# Redesigning a nanobody against excinuclease ABC subunit C

The target is excinuclease ABC subunit C from Cytophagales, possibly a single domain of it.

Target sequence: MDTFTVYILYSPTIDKFYIGYTSNIEQRLHFHNDSDKNKIWTKRGQPWEVFFTIQGLHKSQALKIEKYIKRMKSKKHIQELPNNPKSVEELKVKFR

Starting nanobody, numbered sequentially along the chain: EVQLVESGGGLVQPGGSLRLSCAASGRTFSINSMGWFRQAPGQEREFVALIYLRVGYTDYSDSAKGRFTISRDNAKNTVYLQMNSLKPEDTGVYFCAATRFTRGYKRYWGQGTQVTVSS

A model of the two together, with the target as the first chain:
């Protein structure tokens, strides 16, 4: 039984959020912060910290939730997610 | 409004072990993560290890992975760094850090504890 996590990272270095999904959050976080192996734009924002996660998802559900959060395009909306557990549960239901 | 106090630094021979502690006090309920950074003379402060208090995830630098273990005391606002197989390259000042996101991102630093690995 594979479960996926939608994760949101924050970089104080560049003041940006990164949204992704993974079945192994600790391995994925390590990649984003690896100074040698990370060749994508998130290298510029190192170090990244976990801001928020949504766990226990199916792969397709995680993909849809990730895409939905990316479309928010608002730091304010992303920053409010931890304070709105009902909204998070609604997303899980909407995209189940 | 968060204060961090490190302890456990010292002088140790190569191959030895040390256990660092960091106790948080003040308004600790909003702390998202705690961890350790280190700084050698003439170098920038570099990441060593981090633990996320709500979810329990940990992360380590490549140099720390496999030798160092970060952990926390569930009954206290304290994190530990168990450092094994110490090398001269691990010498530096080790700073505890805590991060919160409530009312904006803020990082708090301790005053640091010296770790010296030398024969």
């Amino acid at each position: 039984m594979d479960t996926f996590t939608v994760y949101i990272l924050y970089s104080p270095t560049i003041d940006k959020f990164y949204i992704g999904y993974t079945s192994n959050i600790e391995q994925r976080l390590h990649f984003h912060n690896d100074s040698d192996k990370n060749k994508i734009w998130t290298k510029r924002g190192q170090p990244w910290e976990v801001f928020f996660t949504i766990q226990g998802l199916h792969k397709s559900q995680a993909l849809k939730i990730e895409k939905y959060i990316k479309r928010m395009k608002s730091k304010k909306h992303i920053q409010e997610l931890p304070n709105n557990p009902k909204s998070v549960e609604e997303l899980k239901v909407k995209f189940r | 409004e968060v204060q961090l106090v490190e302890s456990g630094g010292g002088l140790v021979q190569p191959g030895g072990s040390l256990r660092l502690s960091c106790a948080a006090s003040g308004r600790t309920f909003s702390i998202n993560s705690m961890g350790w950074f280190r700084q050698a003379p003439g170098q920038e402060r570099e990441f060593v290890a981090l633990i996320y208090l709500r979810v329990g995830y940990t992360d380590y630098s490549d140099s720390a992975k496999g030798r160092f273990t970060i952990s926390r005391d569930n009954a206290k606002n304290t994190v530990y760094l168990q450092m094994n197989s110490l090398k001269p390259e691990d010498t530096g000042v080790y700073f505890c850090a805590a991060t919160r996101f409530t009312r904006g991102y803020k990082r708090y630093w301790g005053q640091g504890t010296q770790v010296t690995v030398s024969s």

All structures and binding outcomes here come from computation, not measurement.

## Mutant 1: N32→R and Y52→K

The binder's N32 (CDR1) and Y52 (CDR2) both hydrogen-bond to the backbone of target V50, and Y52 also lies against target L29, E49 and V50. Following these substitutions, the target is predicted to be bound far worse than by the starting design.

No reliable pose emerges, and the start remains the incumbent. Long, positively charged side chains may be poor replacements for groups that meet the target's backbone at a set distance.

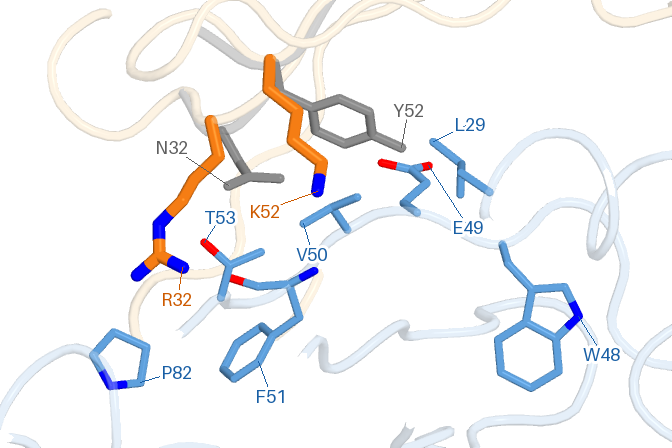
Y52→K and N32→R near target L29, E49 and V50, overlaid on the earlier pose, with old side chains gray, new ones orange and target residues blue. Dashes in these pictures mark polar contacts in a single prediction; the description keeps to bonds found in a majority of the models.

## Mutant 2: Y57→I and T58→S

In CDR2, Y57 rests on the target's helical I25 and E26 and hydrogen-bonds to target Q55, while T58's backbone bonds to E26. The predicted call: enhanced binding.

I57 keeps the packing but gives up the Q55 bond, and S58 only grazes E26. Binder V55 now meets target T53, and binder Y105 packs against target E49. The smaller side chains may let the loop settle closer. This mutant becomes the incumbent.

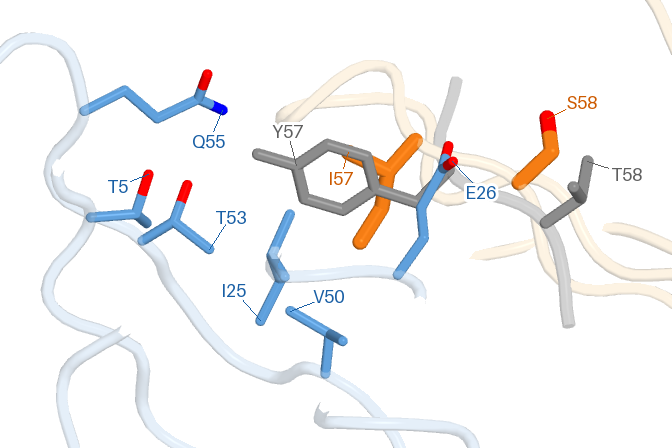
Y57→I and T58→S beside target I25, E26, T53 and Q55.

## Mutant 3: V55→I and F101→R

V55 in CDR2 touches target T53, and F101 in CDR3 sits against the target's aromatic Y10 and F51. The computed verdict is sharply reduced binding.

The complex has no dependable pose, so neither substitution is kept. Losing the aromatic packing could be costly here, though the substitutions cannot be judged separately.

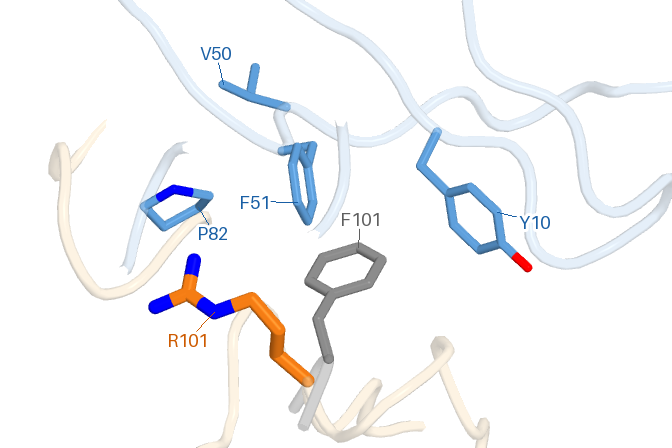
F101→R near target Y10, F51 and P82.

## Mutant 4: T99→S and F101→R

Both sites are in CDR3: T99 packs against and hydrogen-bonds to target E49, and F101 covers target Y10 and F51. The predicted affinity of this pair trails the incumbent's by a wide margin.

With no trustworthy pose, the incumbent stays. Serine keeps a hydroxyl but lacks threonine's methyl, so in this background the pair may loosen CDR3 at both sites.

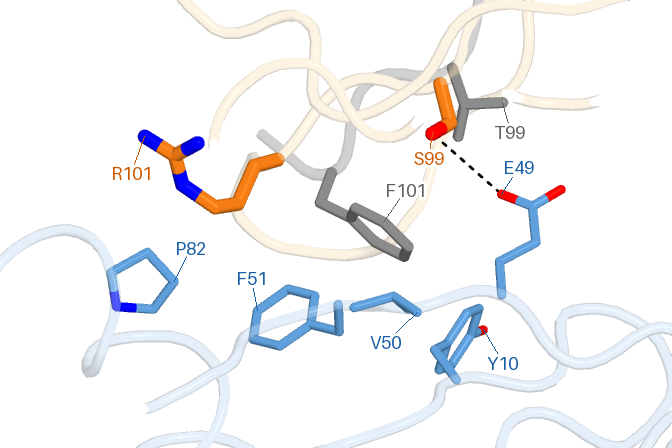
F101→R and T99→S around target Y10, E49 and F51.

## Mutant 5: F29→S and F101→R

The binder's F29, in CDR1, has no steady contact with the target, while F101 leans on target Y10 and F51. The modelled result is a large loss of binding relative to the incumbent.

The mutant finds no convincing pose and is dropped. F29 might support its own loop, but the recurring arginine is also a suspect.

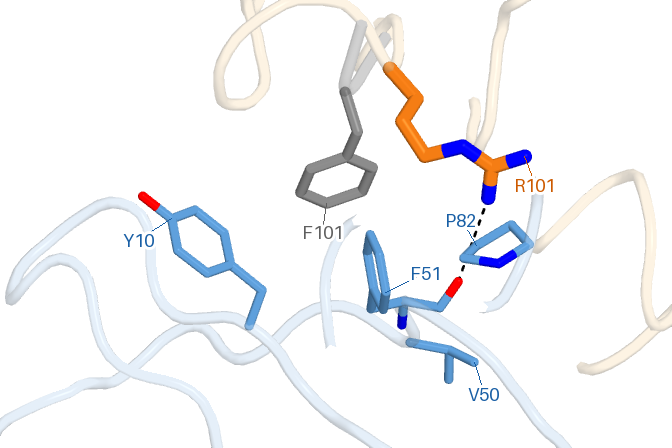
F101→R with target Y10, V50 and F51.

## Mutant 6: Y52→K and F101→I

These substitutions replace two binder rings, Y52 against target L29, E49 and V50, and F101 against target Y10 and F51. With both engineered in, the target is expected to find the nanobody a much looser partner.

The pose is unresolved, and the incumbent holds. Isoleucine is hydrophobic but not flat, and lysine is unlikely to reproduce tyrosine's broad packing.

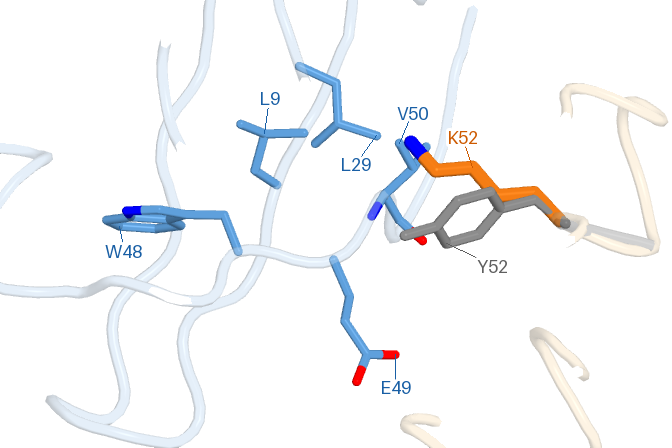
Y52→K near target L29, E49 and V50, overlaid on the earlier pose.

## Mutant 7: L53→F and F101→R

L53 in CDR2 makes no lasting target contact, whereas F101 contacts target Y10 and F51. After these substitutions, predicted binding is far weaker than the incumbent's.

No clear pose forms, and the pair is set aside. Every mutant so far that replaces F101 has fared badly, though always with a second change.

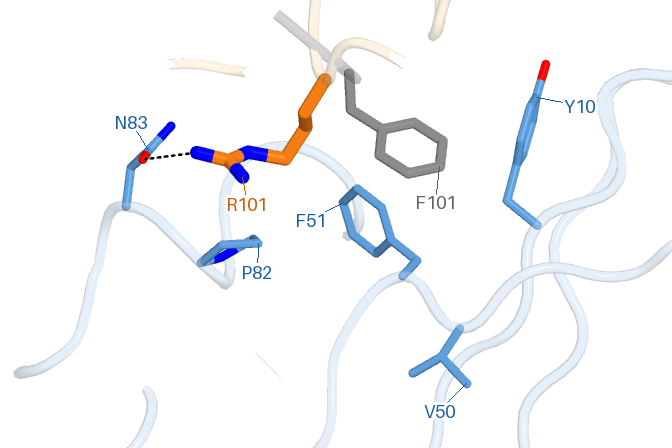
F101→R among target Y10, F51, P82 and N83.

## Mutant 8: I57→L and Y105→I

Binder I57 lies on target I25 and E26. Y105, in CDR3, packs against target Y10, P12 and E49 and hydrogen-bonds to E49. The prediction calls for greatly reduced binding.

The mutant lacks a credible pose and is discarded. I57→L changes only the branching, so the likelier cause is the loss of Y105's ring and hydroxyl.

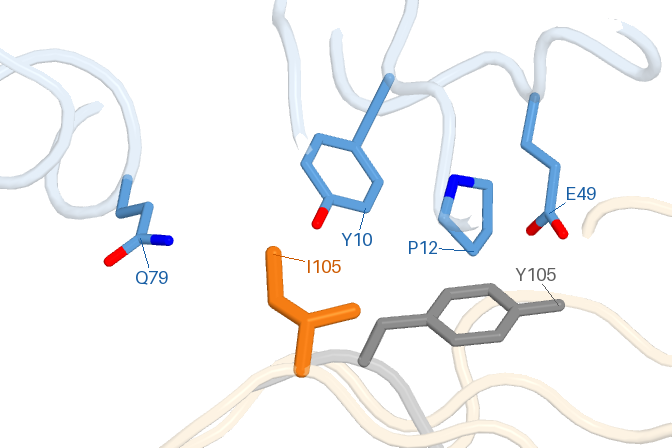
Y105→I beside target Y10, P12 and E49.

## Mutant 9: Y52→F and V55→L

In CDR2, Y52 packs on target L29, E49 and V50 and bonds to the V50 backbone, while V55 touches target T53. The verdict, as modelled, is much poorer binding.

Even these conservative changes leave no reliable pose, so the incumbent stands. Phenylalanine keeps the ring, which suggests that the tyrosine hydroxyl matters, although leucine may also fit badly at 55.

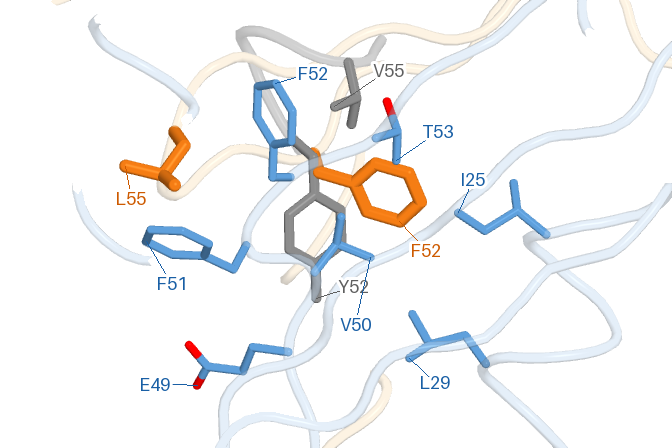
Y52→F and V55→L by target L29, E49, V50 and T53.

## Mutant 10: D59→G and Y105→F

D59 in CDR2 rests against target L29, and Y105 contacts target Y10 and P12 while hydrogen-bonding to E49. The computed affinity falls far short of the incumbent's.

No pose can be trusted, and nothing carries forward. Phenylalanine cannot make the bond to E49, and glycine removes a side chain while adding flexibility. Either could explain the result.

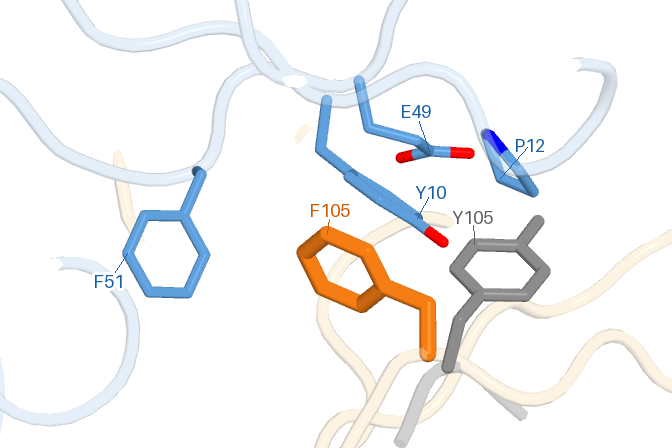
Y105→F near target Y10, P12 and E49.

## Mutant 11: Y52→L and I57→N

Binder Y52 spans target L29, E49 and V50, and binder I57 covers target I25 and E26. For this mutant, the predicted result is a steep loss of binding.

Again the placement is uncertain and the incumbent stays. Leucine offers neither ring nor hydroxyl, and polar asparagine is probably a poor neighbor for I25.

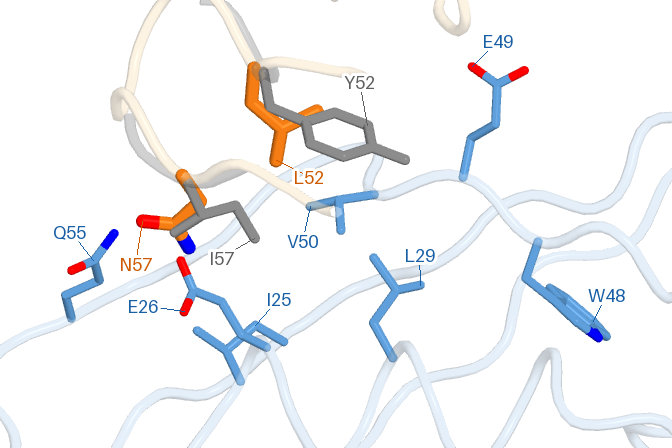
Y52→L and I57→N near target I25, E26, L29 and V50, overlaid on the earlier pose.

## Mutant 12: L53→F and V55→I

In CDR2, L53 has no steady target contact and V55 meets target T53. With both substitutions in place, the target is predicted to find the nanobody a tighter partner.

I55 reaches target V50 as well as T53, while binder F53 still makes no lasting contact. Binder D59 gains a hydrogen bond to target N33, although binder D62 comes close to the like-charged target D36. Isoleucine's extra carbon plausibly fills space over the target's strands, but F53 may help shape the loop. This is the new incumbent.

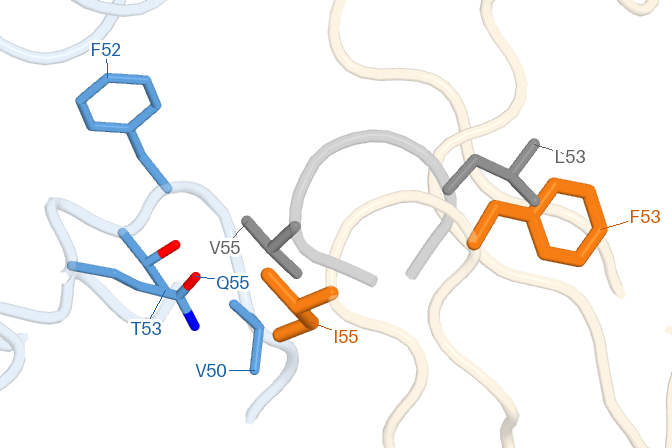
V55→I and L53→F beside target V50, F52 and T53.

## Mutant 13: T99→S and F101→R

The pair from mutant 4 returns, now alongside binder F53 and I55. T99 hydrogen-bonds to target E49, and F101 packs against target Y10 and F51. Following these substitutions, the target is expected to be bound better than by the incumbent.

S99 only brushes E49. R101 leaves Y10, hydrogen-bonds to the backbone of target F51, and lies along target F51, F52 and P82. Binder D62 is no longer close to target D36. Arginine can supply both a long packing surface and a hydrogen-bond donor, apparently useful once CDR2 has changed, though the contacts do not explain that dependence. This mutant takes over as incumbent.

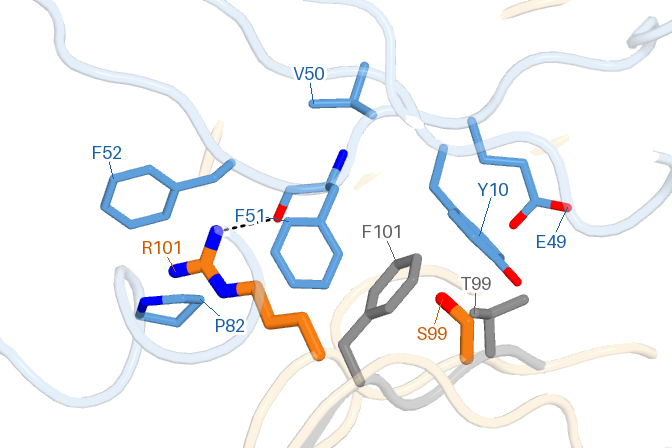
F101→R and T99→S with target E49, F51, F52 and P82.

## Mutant 14: I55→L and G104→D

Binder I55 sits on target V50 and T53, and G104 in CDR3 skims target F51 and Q79. The modelled call is strongly reduced binding.

L55 keeps the same partners, while D104 makes no steady contact. Binder S99 gains a hydrogen bond to target E49, but R101 loses its bond to the target F51 backbone. Replacing glycine may distort CDR3, though leucine's shape could also contribute. The incumbent is retained.

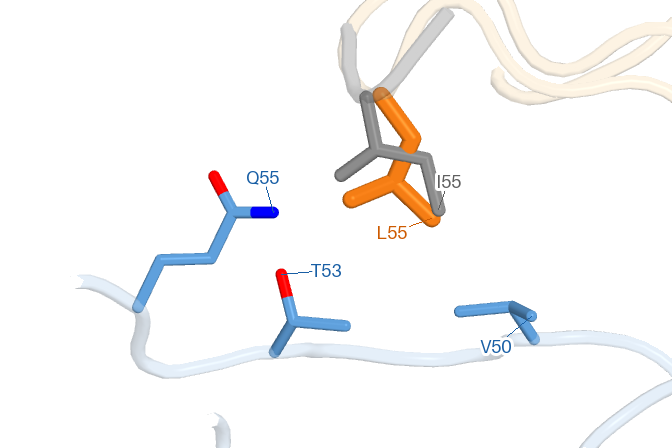
I55→L near target V50, T53 and Q55.

## Mutant 15: D59→T and Y105→A

Binder D59 packs against target L29 and hydrogen-bonds to target H30 and N33. Binder Y105 covers target Y10, P12 and E49 and bonds to E49. The predicted verdict is far weaker binding.

T59 barely reaches its partners, and A105 only grazes P12. Binder Y52 trades its bond to the target V50 backbone for bonds to target N33 and the W48 backbone. Binder L50 leaves target E49 and I55 leaves target T53, while binder S33 gains a bond to E49. Weakening both anchors seems to shift the whole interface, and the incumbent stays.

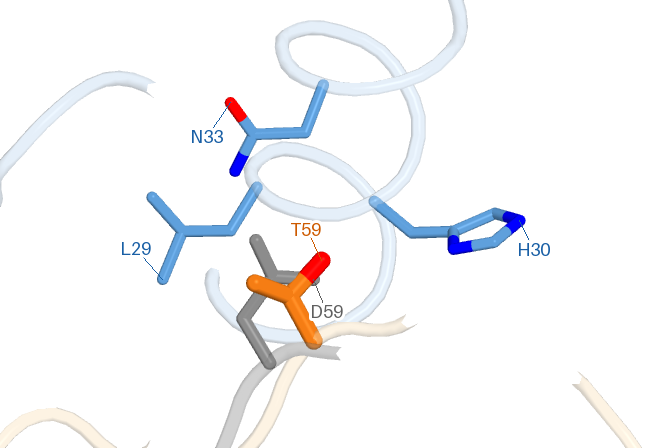
D59→T beside target L29, H30 and N33.

## Mutant 16: Y52→R and T102→N

Binder Y52 packs on target L29, E49 and V50 and bonds to the V50 backbone, while T102 in CDR3 lightly touches target N83. The expected affinity lies far below the incumbent's.

No dependable pose results, and the pair is rejected. Since T102 contributes little contact, losing the tyrosine is the likelier cause, even with E49 nearby as a possible partner for arginine.

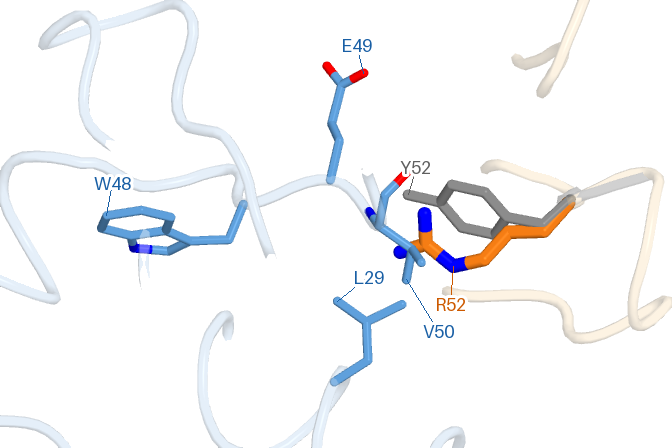
Y52→R near target L29, E49 and V50, overlaid on the earlier pose.

## What this target wants

The best design is mutant 13, carrying L53→F, V55→I, Y57→I, T58→S, T99→S and F101→R. It is predicted to bind far better than the start, with moderate confidence in its interface.

Final sequence: EVQLVESGGGLVQPGGSLRLSCAASGRTFSINSMGWFRQAPGQEREFVALIYFRIGISDYSDSAKGRFTISRDNAKNTVYLQMNSLKPEDTGVYFCAASRRTRGYKRYWGQGTQVTVSS

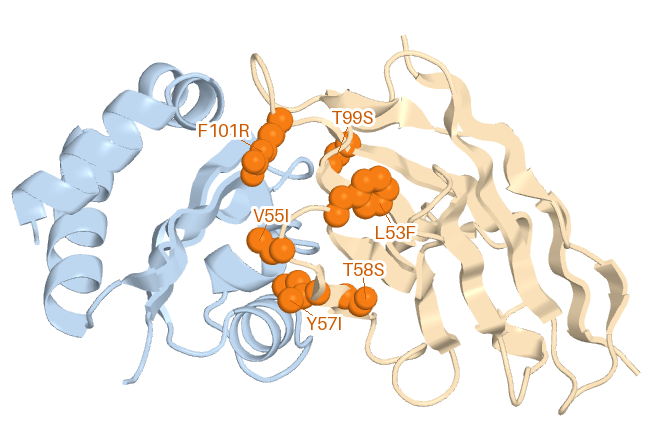
The final complex, with the target pale blue, the binder pale orange and the side chains changed from the start shown as orange spheres.

The predictions favor a binder centered on the target strand from E49 to T53. Binder N32, Y52 and R101 hydrogen-bond to its backbone, while binder L50 packs against E49, Y105 hydrogen-bonds to it and R107 forms a salt bridge with it. Tyrosine is favored at binder positions 52 and 105, probably for both ring and hydroxyl. Every replacement there fared badly, although none was tested alone.

Around that center, the models favor isoleucine at binder 55, over target V50 and T53, and at 57, over target I25 and E26. Aspartate at 59 suits target H30 and N33. The framework contributes too, with binder F37 and F47 against target P47, and binder K65 against target H30.

The predictions argue against removing either tyrosine, shrinking D59, or pairing leucine at 55 with aspartate at 104. They also favor arginine at 101 only in context: it helps in the one combination with S99, F53 and I55, while mutants carrying it with just one of those fare far worse.